Researcher: The target is the ferredoxin subunit of a bacterial 3-phenylpropionate/cinnamic acid dioxygenase, and the binder is a nanobody.

Target sequence: MSFTDVCSVSDVPSDAGLRIDTGPEAVAVFKIDGDFYAIEDKCPHGDWSLSDGYLDGGLIECSLHMAKFCVKTGKVCAPPAIRDVKVFPIKVVGDRVLIDLEPEAGI

Starting nanobody: DVQLVESGGGLVQAGGSLRVSCAASGRTSSIVAMGWFRQAPGKEREFVAAIAWRNDRTYYADSVKGRFTISRDSAKNTVYLQMNSLKPEDTAVYYCAAAAPRYDSSGYSSGLEKYWGQGTQVTVSS

Computed backbone of the complex, before any changes:
Amino acid sequence: MSFTDVCSVSDVPSDAGLRIDTGPEAVAVFKIDGDFYAIEDKCPHGDWSLSDGYLDGGLIECSLHMAKFCVKTGKVCAPPAIRDVKVFPIKVVGDRVLIDLEPEAGI
Amino acid sequence: DVQLVESGGGLVQAGGSLRVSCAASGRTSSIVAMGWFRQAPGKEREFVAAIAWRNDRTYYADSVKGRFTISRDSAKNTVYLQMNSLKPEDTAVYYCAAAAPRYDSSGYSSGLEKYWGQGTQVTVSS
Repeated sequence: MSFTDVCSVSDVPSDAGLRIDTGPEAVAVFKIDGDFYAIEDKCPHGDWSLSDGYLDGGLIECSLHMAKFCVKTGKVCAPPAIRDVKVFPIKVVGDRVLIDLEPEAGI
Repeated sequence: DVQLVESGGGLVQAGGSLRVSCAASGRTSSIVAMGWFRQAPGKEREFVAAIAWRNDRTYYADSVKGRFTISRDSAKNTVYLQMNSLKPEDTAVYYCAAAAPRYDSSGYSSGLEKYWGQGTQVTVSS
């Protein structure tokens, strides 16, 4: 497990995600009620960034495919989603957001 | 509710250029993306291009990459599609689309297929 400093807390919008694509796969960062969450950014259905989707009530909806995911758990919340999205370890240290961009590398 | 009005379609020779536009009105504050689909006679409607409203990130179908450019004017809630190096295969009705949320008790969608314009014809002659 290797946390990488990816952004400040103020970089993360309250009504959308922030895309982090400095690791082996893109990660979407969300701020929900003051807490931070990180999930797989690529919609399982195709080339749409979940950070660009509609965020409401802790659910992110892909604009192109209408799939919905729980930001906190990565779990599918509505069809037509075909699988859950990956969740990434995340923490805040001071005003910095740190993410383990390769959580499965240390299995 | 969101209303979409396309304009700028027409007839153009192959290799030419054309710009279509789409103005959004109504409940536009909830728009998260706008884009374009097209439908040629006898074919299914297909995705062409989209732009995310918050950060202007753009998405293109492979068939139009490098030839088409989507852009927007946020002050007017208007999206543009600049179509260059047009081919007869680009002939279609071009539909503006908007992704905007609707909250209801069940079965809702906020995706790009939620709101459609009436379409504008683009015809590319050889």

Numbering runs sequentially along each chain, with no antibody scheme. What is the site like?

Modeller: The target presents aromatic W48 and Y54, nonpolar L64 and M66, and acidic D47, D52 and E61, with P13 to R19 along one edge. All structures and outcomes here are computed, and none comes from an experiment.

Researcher: What does R57->N/S109->R do, in the nanobody's CDR2 and CDR3?

Modeller: It ranks lower than the starting design, which remains the parent sequence. Binder R57 forms a salt bridge with target D52 and lies against R19, despite their like charges. Asparagine keeps only a hydrogen bond to D52. R109 reaches target Y54, but the pose shifts and binder F47 leaves target L64. The lost charge pair may contribute.

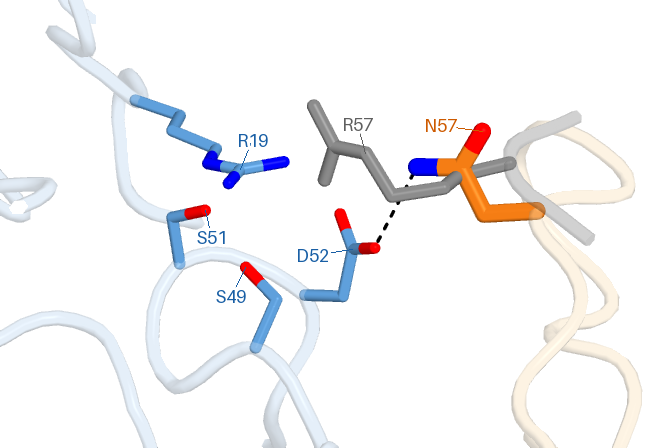
R57->N near target R19 and D52, with the old side chain gray, the new one orange and target residues blue. Each close-up shows one of several predicted models, with close polar atoms joined by dashes; the text follows the consensus of the predictions, so the two can differ.

Researcher: And R54->T/P101->I, again in CDR2 and CDR3?

Modeller: The predicted effect is negative. In the parent sequence, R54 pairs with target D15 and touches P13 and A16, while P101 rests on target Y54. Threonine is short and uncharged, and isoleucine lacks proline's rigidity. The variant has no reliable pose, and either replacement could be responsible.

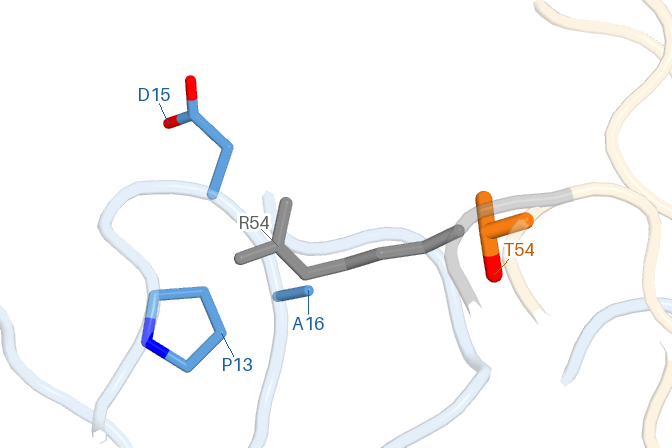
R54->T beside target P13, D15 and A16.

Researcher: What about R57->N/Y59->W, both in CDR2?

Modeller: That variant underperforms badly in silico. Binder Y59 lies against target D47, W48 and S49, and hydrogen-bonds to D52 and the S49 backbone. Tryptophan is bulkier and has no hydroxyl, while asparagine removes the neighbouring salt bridge. No dependable binding arrangement emerges.

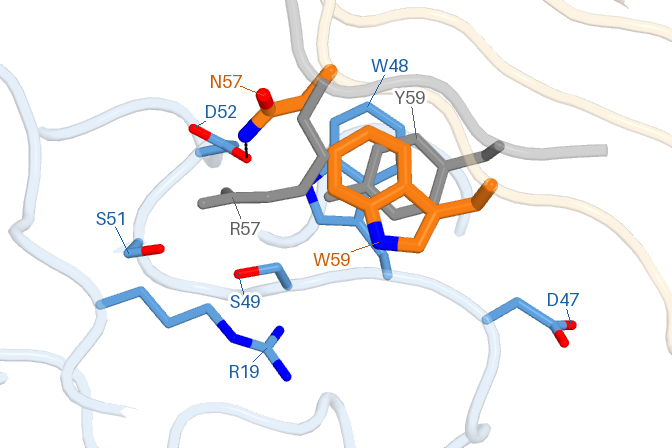
R57->N/Y59->W around target W48, S49 and D52.

Researcher: How does R57->N/Y59->F compare?

Modeller: It ranks worse than the parent sequence, though less severely, and its pose is also uncertain. Phenylalanine keeps the ring but cannot make tyrosine's side-chain hydrogen bonds. Since both variants carry N57, the comparison suggests that tryptophan's extra bulk adds a penalty.

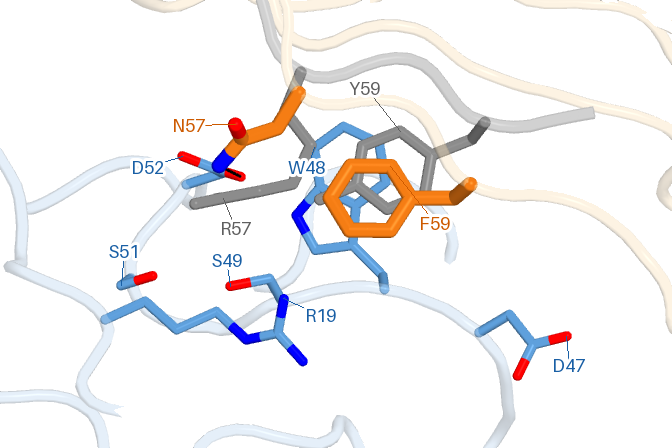
R57->N/Y59->F with target D47, W48 and D52.

Researcher: What happens with Y59->W/S109->Q?

Modeller: Predicted affinity decreases sharply, and the binder cannot be placed with confidence. R57 is intact here, and S109 in CDR3 only grazes target E61 in the parent sequence. That points toward losing Y59 as the cause, although glutamine may share the blame.

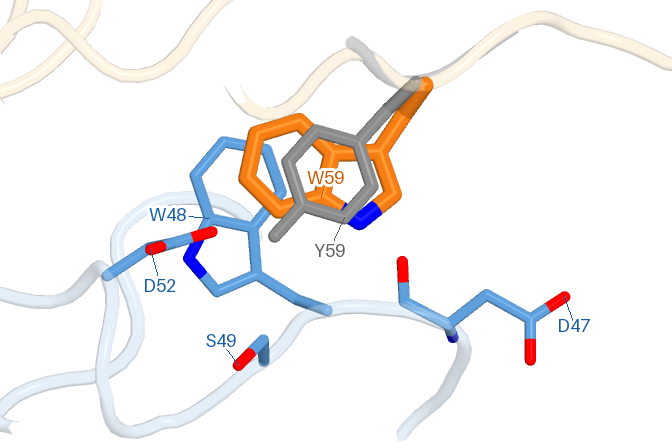
Y59->W overlaid on the parent pose, near target W48, S49 and D52.

Researcher: And N55->T alone, in CDR2?

Modeller: It ranks higher and becomes the parent sequence. Threonine, like asparagine, is small and polar and hydrogen-bonds to target D52. Nearby, binder R54 gains a hydrogen bond to the target's G17 backbone but loses P13 and its D15 salt bridge, and R57 packs less against D52. These exchanges do not clearly explain the gain.

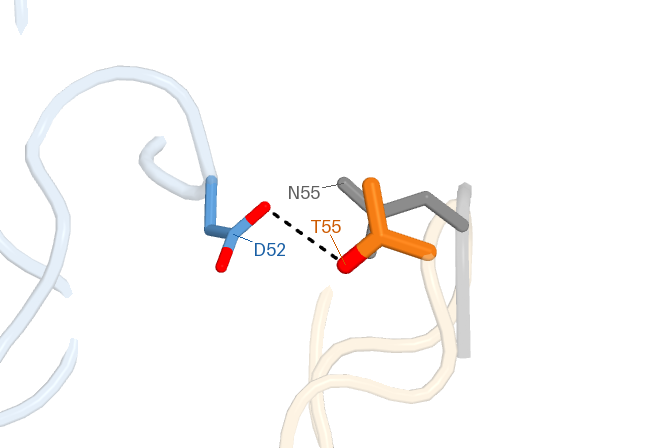
N55->T next to target D52.

Researcher: What comes of L112->V/E113->F in CDR3?

Modeller: The predicted effect is positive, and both replacements carry forward. L112 touches target W48 and makes a backbone hydrogen bond with S63, while E113 hardly reaches M66. In the variant, V112 sits against E61, S63 and M66, and F113 covers W48, S63 and L64. Framework F37 also meets L64. Binder S109 engages target Y54 as Y103 and Y108 leave it. Trading an acid for an aromatic ring plausibly suits this nonpolar patch, but neither replacement is isolated.

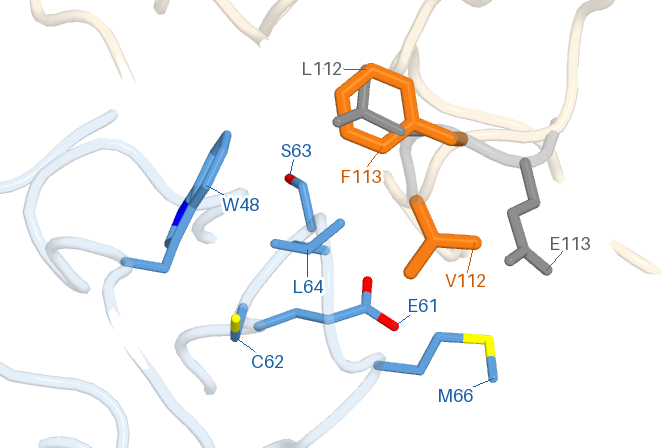
L112->V/E113->F among target W48, S63, L64 and M66, with the old binder overlaid on the new pose.

Researcher: How about V32->I/A52->Y, in CDR1 and CDR2?

Modeller: It ranks far lower, without a trustworthy pose. Binder V32 rests on target Y54, and binder A52 on target D52. Isoleucine adds just one carbon, whereas tyrosine puts a whole ring where a methyl group already touches the target. Crowding at that position is a plausible cause.

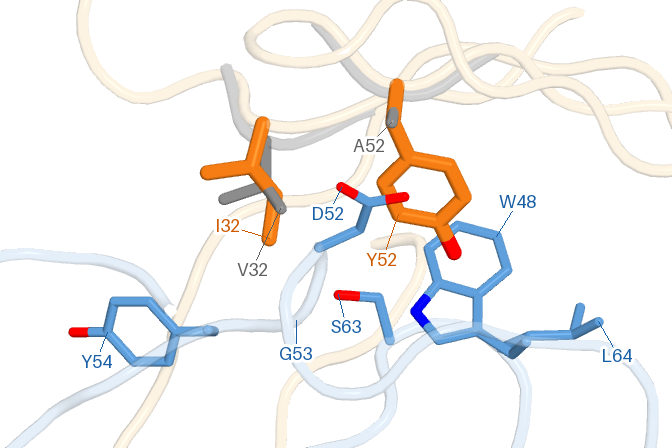
V32->I/A52->Y overlaid on the parent pose, by target D52 and Y54.

Researcher: And V32->I/S110->H, in CDR1 and CDR3?

Modeller: This variant outperforms the parent sequence in silico and takes its place. I32 still contacts target Y54, perhaps covering the ring more fully, and H110 hydrogen-bonds to target E61 as serine does. With the same partners throughout, the source of the gain is unclear. Isoleucine's acceptance here does strengthen the case against tyrosine at binder position 52.

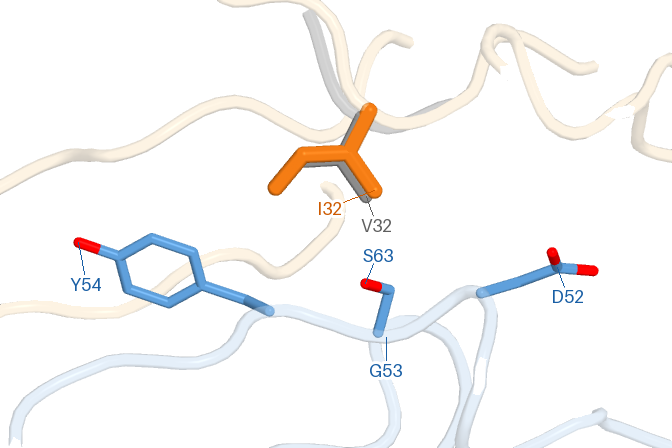
V32->I near target G53 and Y54.

Researcher: What does H110->S/V112->N do within CDR3?

Modeller: Predicted affinity is essentially unchanged, so the parent sequence stays. Serine makes only glancing contacts and loses histidine's hydrogen bond to target E61. N112 forms its own bond to E61 while keeping valine's contacts with S63 and M66. One hydrogen bond may simply compensate for the other.

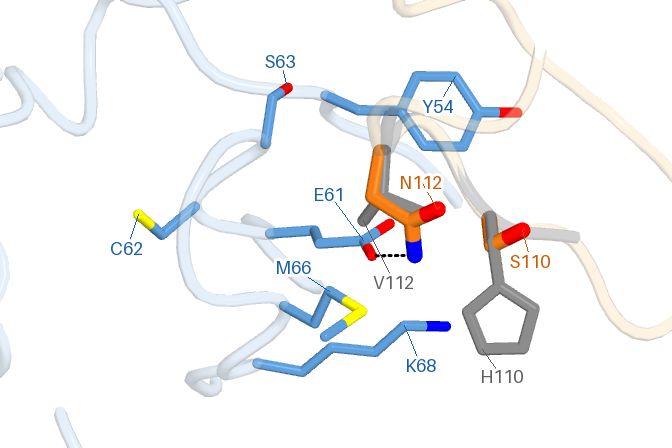
H110->S/V112->N around target E61, S63 and M66.

Researcher: What about A33->L/R57->K, in CDR1 and CDR2?

Modeller: The predicted effect is strongly negative, and no convincing pose remains. A33 sits directly against target W48, where leucine may not fit. Lysine preserves the charge that R57 offers target D52, but lacks arginine's flat, branched tip. Either change could disrupt the interface.

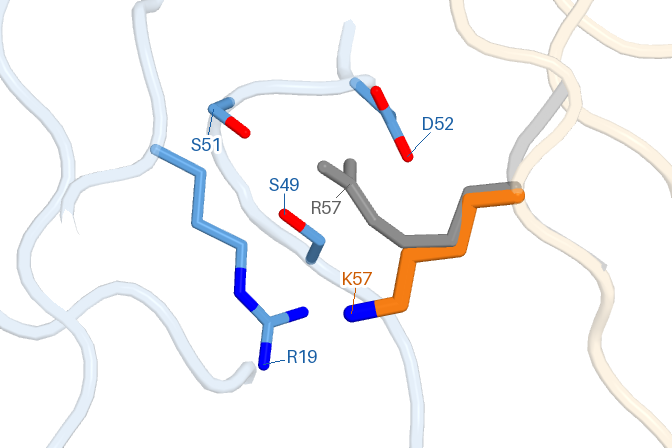
R57->K overlaid on the parent pose, near target R19 and D52.

Researcher: And P101->R/F113->M, both in CDR3?

Modeller: It ranks much worse. R101 still touches target Y54, as proline does. M113 contacts L64 and makes a backbone hydrogen bond with S63, but misses W48, which phenylalanine covers. Binder S109 and H110 also lose hydrogen bonds to target K68 and E61. Weaker aromatic packing and a looser loop are both possible explanations.

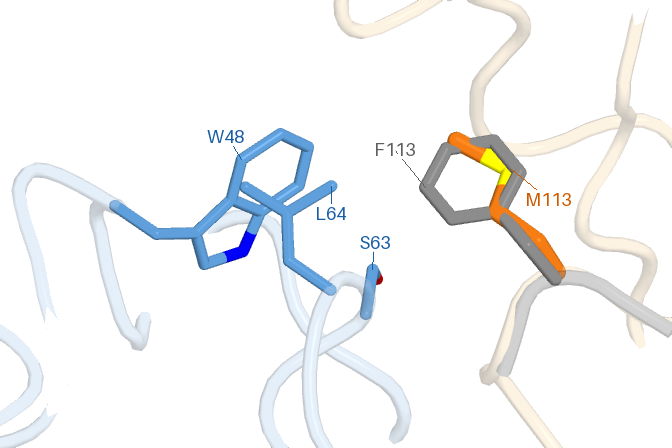
F113->M beside target W48, S63 and L64.

Researcher: How does Y59->E/G111->K fare, in CDR2 and CDR3?

Modeller: Predicted affinity decreases steeply, with no reliable placement. Glutamate removes the Y59 ring and would bring negative charge close to target D47 and D52. G111 hydrogen-bonds through its backbone to target E61 and S63, a close approach that a long side chain might obstruct. The two effects cannot be separated.

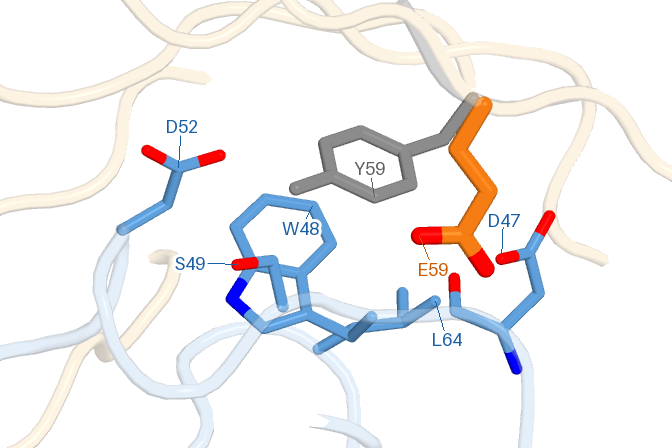
Y59->E overlaid on the parent pose, among target D47, W48 and D52.

Researcher: What is the result of T55->Y/K114->Q, in CDR2 and CDR3?

Modeller: It ranks better and is the new parent sequence. Y55 gives up threonine's bond to target D52, instead reaching the G17 backbone and lying against L18. Binder R54 regains P13, and R57 adds packing on S49 and a hydrogen bond to S51. Position 114 has no persistent target contact either way. The wider CDR2 footprint is a likely explanation, although removing lysine's charge could also matter.

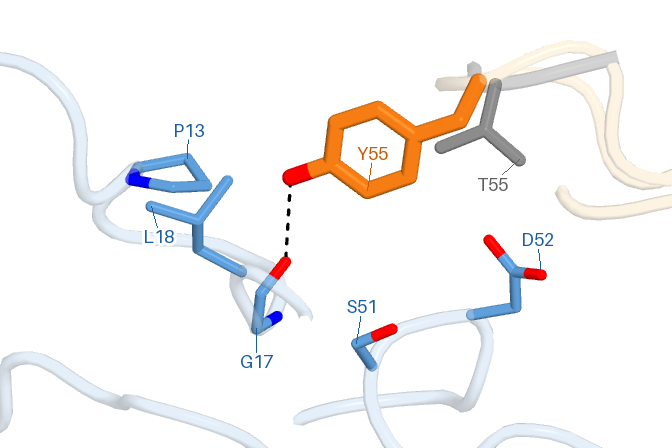
T55->Y with target G17, L18 and D52.

Researcher: And R57->K by itself?

Modeller: The variant underperforms by a wide margin in silico and has no dependable pose. In this parent sequence, R57 hydrogen-bonds to target S49 and S51 as well as pairing with D52. This single replacement shows that positive charge is not enough in the predictions. Arginine's ability to bond in several directions probably matters.

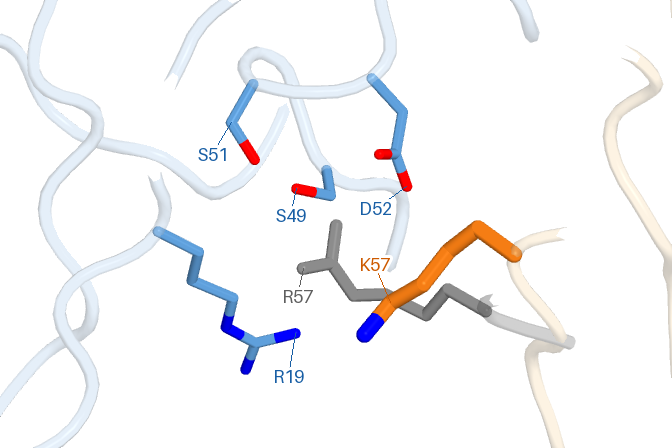
R57->K near target S49, S51 and D52.

Researcher: What about A33->V/R57->F, in CDR1 and CDR2?

Modeller: It ranks far lower, and its placement is uncertain. Phenylalanine can supply neither arginine's salt bridge nor its side-chain hydrogen bonds, and valine adds bulk against target W48. Because both replacements of A33 come with the loss of R57, alanine's own importance remains unresolved.

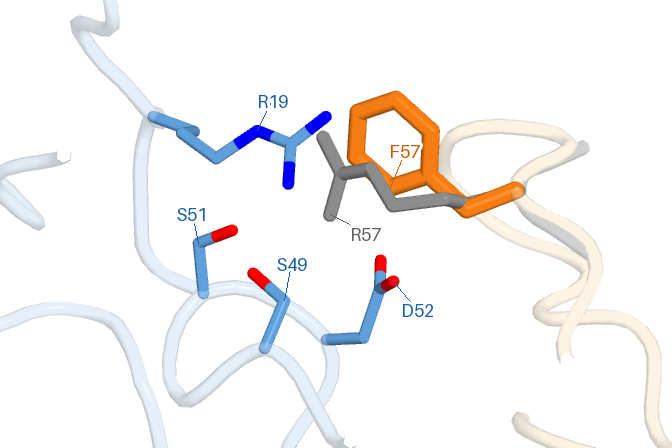
R57->F overlaid on the parent pose, by target R19, S51 and D52.

Researcher: How does P101->R/F113->M behave in this parent sequence?

Modeller: Again the predicted effect is strongly negative. R101 retains contact with target Y54, but M113 keeps only the backbone bond to S63, losing phenylalanine's packing on W48, S63 and L64. Binder S109 leaves Y54, and H110 bonds to E61 through its backbone instead of its side chain. The pair is unfavorable in both backgrounds, though each replacement's share is unknown.

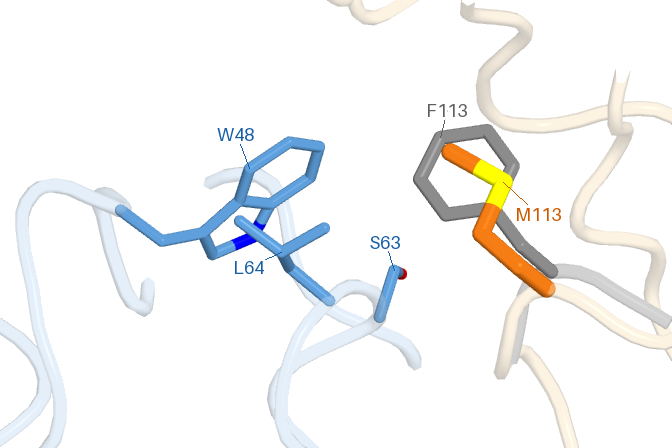
F113->M against target W48, S63 and L64.

Researcher: Which design ranks best overall?

Modeller: The one carrying V32->I/N55->Y/S110->H/L112->V/E113->F/K114->Q. It ranks far higher than the start and has a confidently predicted interface.

Final nanobody: DVQLVESGGGLVQAGGSLRVSCAASGRTSSIIAMGWFRQAPGKEREFVAAIAWRYDRTYYADSVKGRFTISRDSAKNTVYLQMNSLKPEDTAVYYCAAAAPRYDSSGYSHGVFQYWGQGTQVTVSS

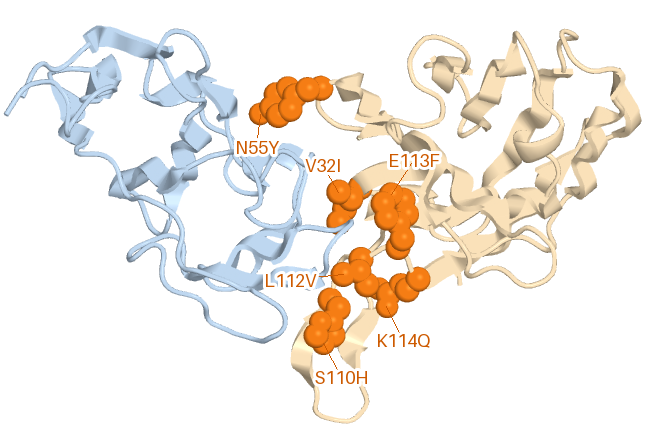
The final complex, with the target pale blue, the binder pale orange and side chains that differ from the start as orange spheres.

Researcher: So what does this target want from a binder?

Modeller: In CDR2, the predictions favor R57 and Y59, which form a hydrogen-bond network around target S49, S51 and D52. Every variant replacing either ranks lower. At the site's edge, R54 pairs with target D15, and position 55 accepts a tyrosine that reaches G17 and L18.

The favored design covers target W48 and L64 with aromatic F113, supported by small A33 and A50 at W48 and framework F37 and F47 at L64. Nonpolar I32 and P101 rest on target Y54. G111 brings the CDR3 backbone close to target E61 and S63, while a hydrogen bond to E61 can apparently come from position 110 or 112.

The predictions argue most directly against swapping R57 even for lysine. With less certainty, since the replacements come in pairs, they disfavor losing the Y59 hydroxyl, placing an acid there, enlarging A52 or G111, and giving up P101 and F113 together.